A histidine at one end of a largely helical surface marked the binding site on 2'-deoxynucleoside 5'-phosphate N-hydrolase 1, the target of a 68-residue minibinder. All structures were computed, so every effect on binding is a prediction, not a measurement.

Target sequence: MKAYITCPISHTRERLNLLPEIKKIVEARGIEAFVFKEGGTPEEIFQRDYRELKTSDLLIAEVSERSHGVGIEIGLSYALGLKRILLIERGQYVSKLAEGIPDTILIEYKDSQELKELLDNALK

Starting binder: GDDDDDDEDDEYFARLLRRVARLMWKYLMKQGYPEEYVKRQIRKMAYAAFAAYGYDDPEEFLEEFFAN

Folding the sequences together gives this model.
């Protein structure tokens, strides 16, 4: 089993700080983890993202901030038949329409400790 | 707010999604997939991407994309 892990990038880069811990939780369950990578030409980015998503079974996406990149990764994941876990911090906006995408689980967390616990439980 | 940034952000998302769809079309057709399969994949991607971004109807986007 392989998971593709992503988050919004903002000027504070706050959500990026979660990715190492998410990766640890995923790998502790024996799941191969790919963390999205920045950089490259648009064609290089598409080919990398498409290849990594195509070989994955699960998208784990932080969605606490509106993000064009995460929205596209969610779109690609549905086209490629992945399951999705969407992580949202309590009090933040998320499109409720995303909950309606088949095979999608939304996890609302209050802090990083709860995120770790809830995500670990969802991966059992 | 009272900003037009939301409208411009929406236009940017549509342009980005169109570029991604074009790359996806090119890549999958080069791999030899049937055209109807590629159309279905792009439709599925657009539907889910619009939902994730907060929009509920990609049909105008898809009509324009496949017409070109």
């Amino acid at each position: 089993m392989k998971a593709y892990i992503t988050c919004p990038i903002s000027h504070t880069r706050e959500r990026l700080n979660l990715l190492p811990e998410i990766k640890k939780i995923v790998e502790a369950r024996g799941i191969e983890a790919f963390v999205f990578k920045e950089g490259g030409t648009p064609e290089e980015i598409f080919q990398r993202d498409y290849r990594e998503l195509k070989t994955s079974d699960l998208l784990i996406a932080e969605v606490s901030e509106r993000s064009h990149g995460v929205g596209i990764e969610i779109g690609l994941s549905y086209a490629l038949g992945l399951k999705r876990i969407l992580l949202i911090e309590r009090g933040q906006y998320v499109s409720k329409l995303a909950e309606g995408i088949p095979d999608t689980i939304l996890i609302e967390y209050k802090d990083s400790q709860e995120l770790k616990e809830l995500l670990d439980n969802a991966l059992k | 707010g009272d900003d037009d940034d939301d409208d411009e952000d929406d236009e940017y998302f549509a342009r980005l999604l169109r570029r991604v769809a074009r790359l996806m079309w090119k890549y999958l057709m080069k791999q030899g997939y049937p055209e109807e399969y590629v159309k279905r994949q792009i439709r599925k991607m657009a539907y889910a991407a619009f939902a994730a971004y907060g929009y509920d109807d990609p049909e105008e986007f898809l009509e324009e994309f496949f017409a070109n």

That histidine, H68, initially met the binder's D9, Y12, F13 and Y53. The binder's first helix continued across target I72, F46 and Y50, while its second lay along target G75, L76, Y78 and A79. Each candidate carried mutations of the best design so far, the parent.

For D10W with Q41L, the model indicated essentially unaltered binding. In the second helix, leucine gave up the glutamine's hydrogen bond to the backbone of target A79 and rested against that residue instead. W10 found no lasting contact. Neither mutation was kept.

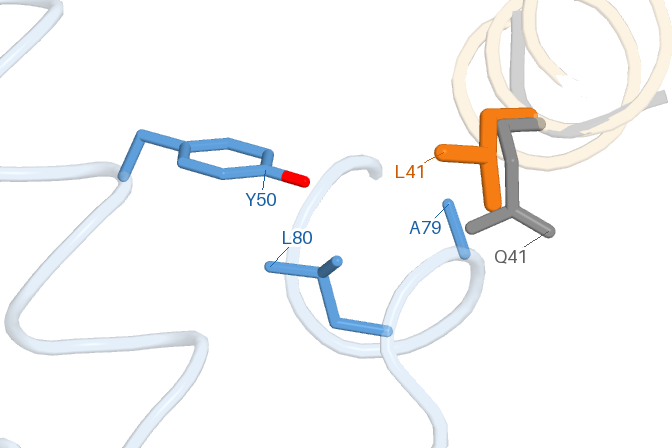
Q41L near target Y50, A79 and L80, with the old side chain gray, the new one orange and target residues blue. In every panel, a dashed line is a polar contact in that particular model; the text follows the consensus of the predictions, so the two can differ.

M45Q and A49Y, applied together, yielded a looser predicted binder and were discarded. Q45 still lay against target G75 and L76, while Y49 reached G71 and I72 and hydrogen-bonded to H68. The binder's A51, however, lost its hold on target S95 and L97. A polar amide on a nonpolar patch, or a bulky ring displacing the second helix, could have been responsible.

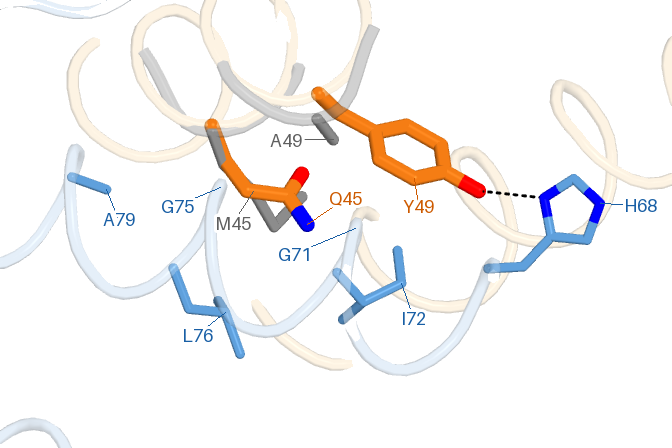
M45Q and A49Y with target H68, G71, I72, G75, L76 and A79.

Versus the parent, Y53A was predicted to bind about equally well. The ring's contacts with target R66, S67 and H68 gave way to a backbone hydrogen bond to R66. The binder's Y55 took up contact with H68, which may have compensated. Y53 was retained.

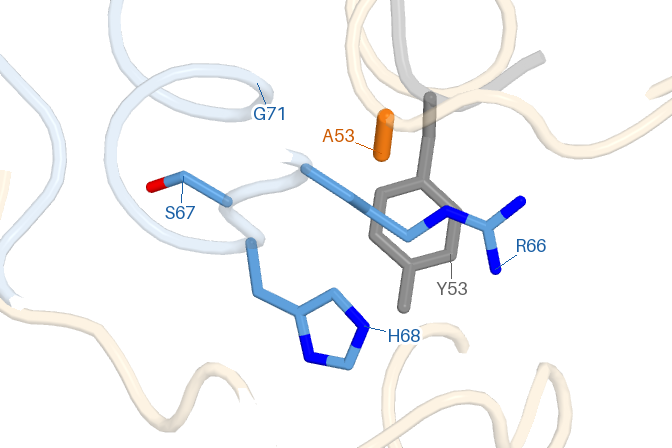
Y53A with target R66, S67, H68 and G71.

Modelling of L28M with K44Q showed greatly impaired binding. Late in the first helix, methionine only grazed target Y50, against which leucine had sat firmly. In the second, Q44 kept target Y78 but lost A79. Both mutations thinned the contacts at this end of the site, and both were dropped.

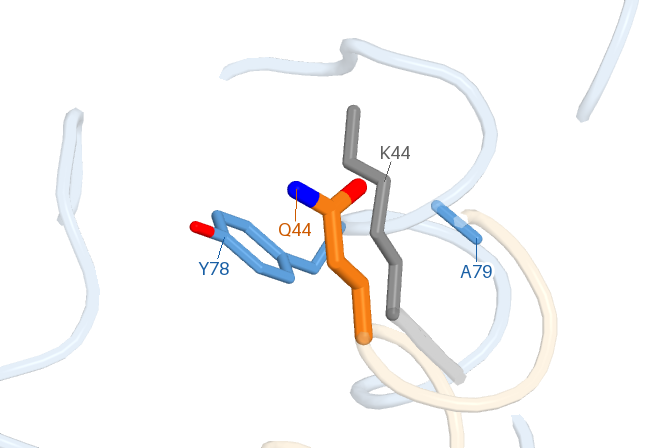
K44Q beside target Y78 and A79.

L28A alone produced a far looser binder in the prediction and was rejected. Alanine was too short to hold target Y50, and the binder's M24, K44 and A51 also lost contacts. Together with the previous candidate, this suggested that leucine's branched bulk against Y50 helped seat both helices.

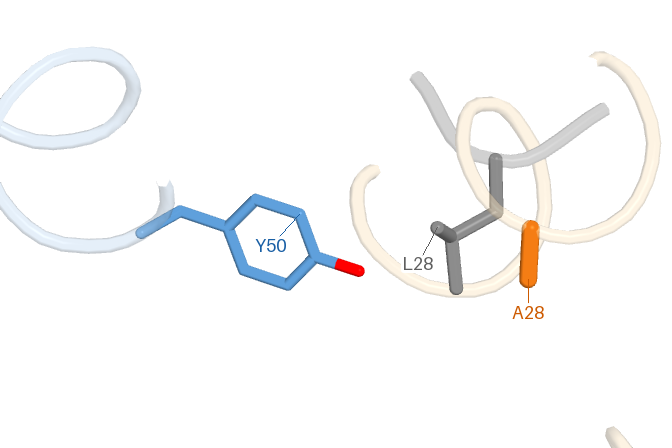
L28A opposite target Y50.

Compared with the parent, V20T was expected to bind better. Threonine, similar to valine in shape but bearing a hydroxyl, kept the first helix's contacts with target F46 and I72. Further along, binder L23 gained target P42, M24 gained L76, and K26 formed a salt bridge with E43. The benefit may have come from a subtle resettling of the helix, since the hydroxyl showed no bond to the target. This candidate became the parent.

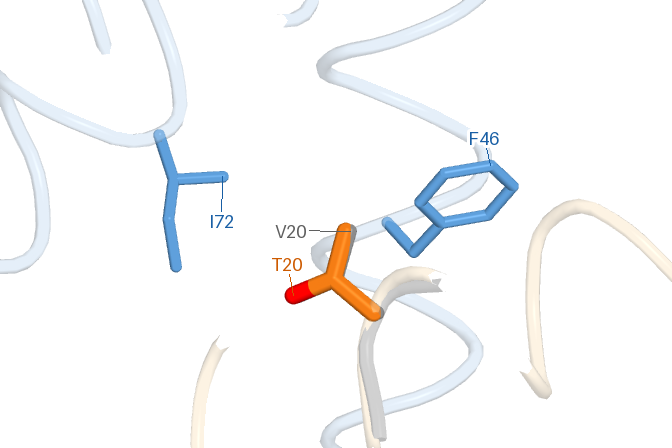
V20T against target F46 and I72.

The computed result for Y12E with D56Y was improved binding. Glutamate stayed against target H68 in place of the first-helix tyrosine, and the binder's F13 gained target G71. In the loop, Y56 lacked the aspartate's steady contact with target L97. These changes did not clearly explain the gain or show which mutation supplied it. Both were carried forward.

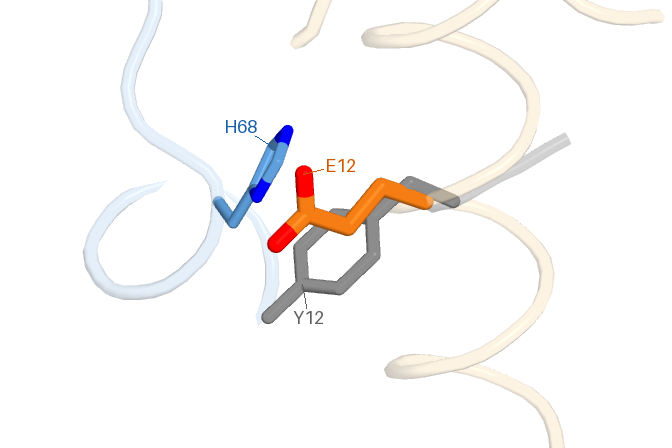
Y12E beside target H68.

Introducing K26R and Y47W gave a binder predicted to be on a par with the parent. Arginine preserved the salt bridge to target E43. In the second helix, tryptophan reached target Y78, I101 and P102, whereas tyrosine had held no steady contact. The added surface brought no evident advantage, and the parent stood.

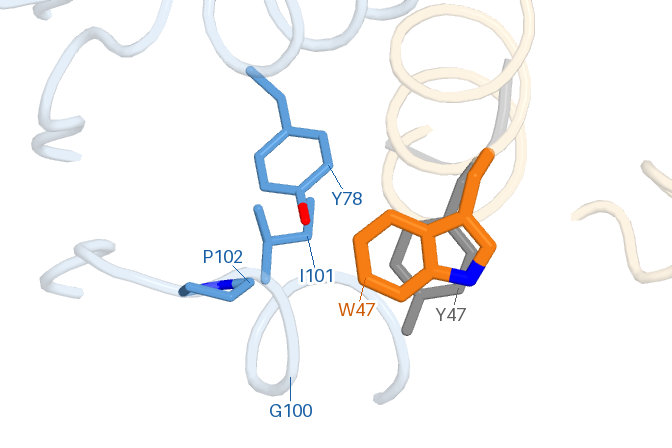
Y47W with target Y78, G100, I101 and P102.

Against the same parent, Y47W with E60K bound about as well in the model. This time the tryptophan made no persistent contact, and position 60, in the third helix, stayed clear of the target with either charge. Neither was adopted.

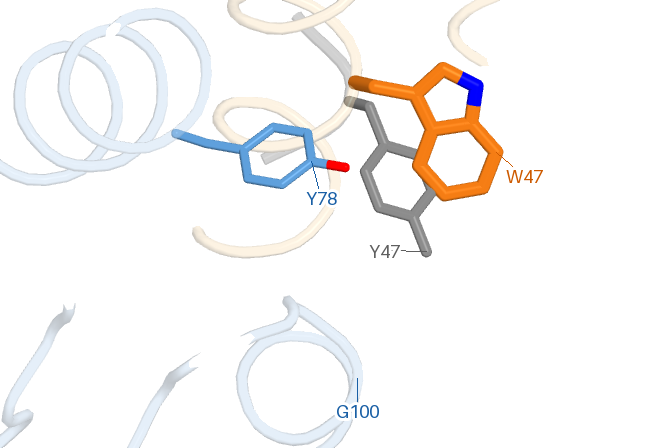
Y47W near target Y78 and G100.

The prediction for L23I was largely unchanged binding. Isoleucine covered target P42, E43 and F46 as leucine had, consistent with a patch that accepted either branched shape. The salt bridge from binder K26 to target E43 disappeared, while one from binder D9 to target R66 appeared. Leucine remained.

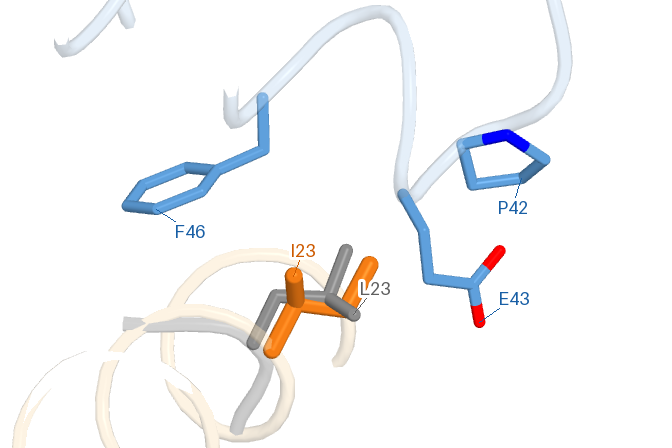
L23I against target P42, E43 and F46.

Q41M and M45Q together made a weaker predicted binder and were set aside. M41 touched target A79 and L80 but could not keep the hydrogen bond to the A79 backbone, and Q45 again lay on target G75 and L76. Although never tested alone, M45Q had now appeared in two poorer candidates, suggesting that this nonpolar patch suited methionine better than an amide.

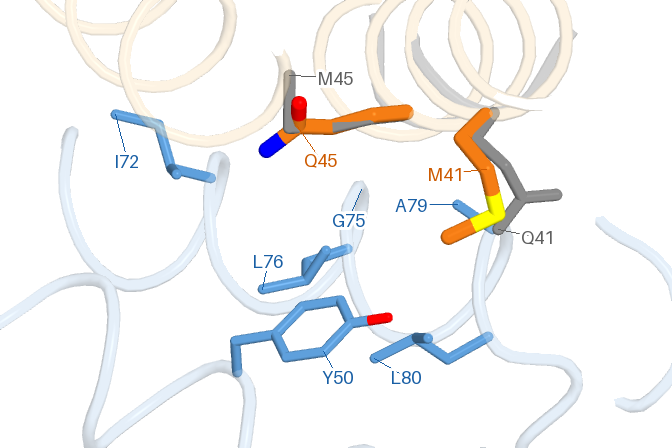
Q41M and M45Q with target Y50, I72, G75, L76, A79 and L80.

Relative to the parent, Y47W by itself was computed to bind about equally. The indole again met target Y78, I101 and P102, so even in isolation these contacts appeared to add little. The mutation was not kept.

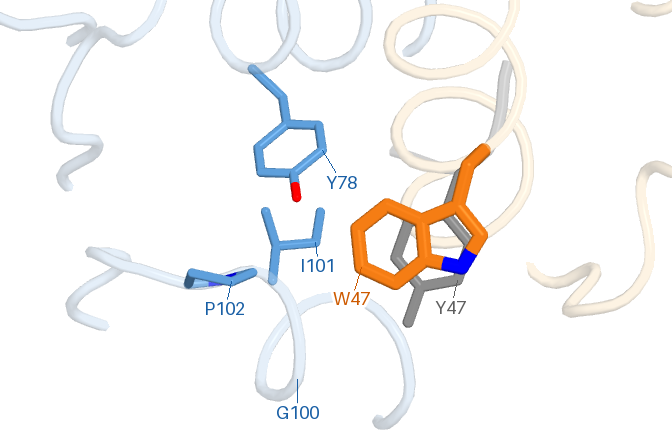
Y47W alongside target Y78, G100, I101 and P102.

For D10N with Y55L, the model reported stronger binding. Early in the first helix, the parent's salt bridge from D10 to target R66 became a neutral hydrogen bond. In the loop, leucine brushed target R66 and L97, where tyrosine had no stable contact. Such modest changes left the cause unclear, and neither mutation could be credited alone. The pair entered the parent.

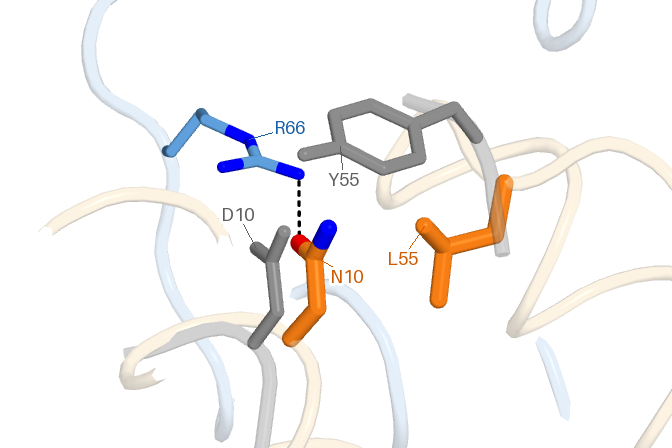
D10N and Y55L around target R66.

Applied to this new parent, Y47W and A49G yielded a roughly equivalent predicted binder. W47 reached target Y78, I101 and P102 once more. Glycine lost the alanine's faint contact with target I72, which binder F13 picked up, and binder D9 added polar bonds to target R66 and H68. Both mutations were left behind.

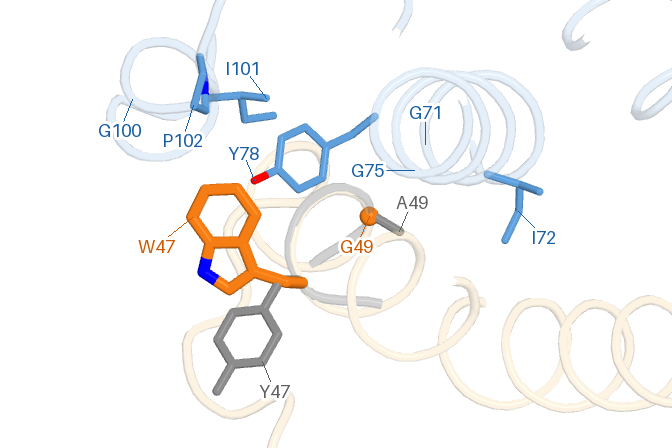
Y47W and A49G with target G71, I72, G75, Y78, G100, I101 and P102.

Versus the parent, A49G alone was also predicted to bind about as well. Glycine remained in light contact with target G71 and G75, and the same gains at binder D9 and F13 recurred without the tryptophan. The methyl group seemed dispensable, but its removal offered no advantage, so alanine stayed.

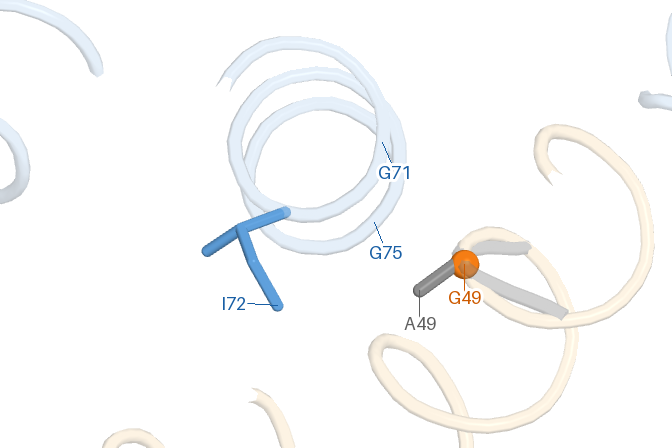
A49G facing target G71, I72 and G75.

Modelled binding for D9E with L23I was little changed. The longer glutamate added a side-chain hydrogen bond to target H68 while keeping the backbone one. I23 retained target P42, E43 and F46, but the binder's K26 again lost its salt bridge to E43. The gain and loss may have offset each other, and the parent was kept.

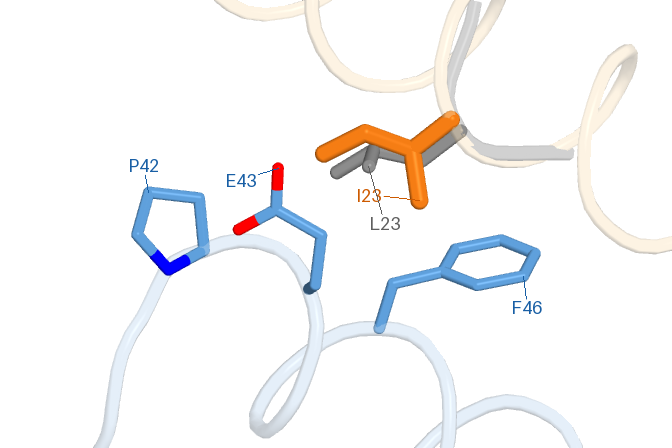
L23I beside target P42, E43 and F46.

The best design overall thus carried D10N, Y12E, V20T, Y55L and D56Y. It was predicted to bind far better than the starting design, with a confidently modelled interface in which Y56 did rest against target L97.

Final binder: GDDDDDDEDNEEFARLLRRTARLMWKYLMKQGYPEEYVKRQIRKMAYAAFAAYGLYDPEEFLEEFFAN

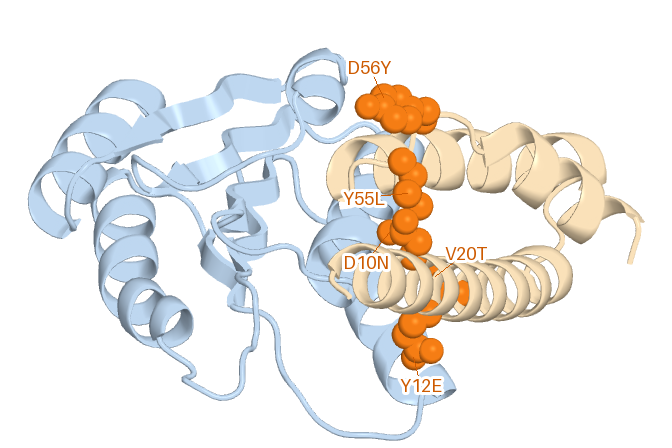
The final complex, with the target pale blue, the binder pale orange and the side chains that differ from the start shown as orange spheres.

Taken together, the predictions favored a binder that laid two helices over the target's nonpolar surface and placed polar groups around its edge. The clearest requirement was leucine at binder position 28, against target Y50. Threonine was preferred to valine at 20, over target F46 and I72, and either leucine or isoleucine served at 23. In the second helix, the favored design kept M45 on target G75 and L76, K44 along Y78 and A79, Q41 bonded to the A79 backbone, and a small residue at 49. Near target R66, H68 and L97, the predictions favored binder E12 with Y56 and N10 with L55, each supported only as a pair.

The predictions argued most strongly against shortening L28, and also against the combinations that placed glutamine at binder position 44 or 45 or tyrosine at 49. Extra contacts alone were a poor guide, since tryptophan at 47 usually covered more of the target yet never raised predicted binding.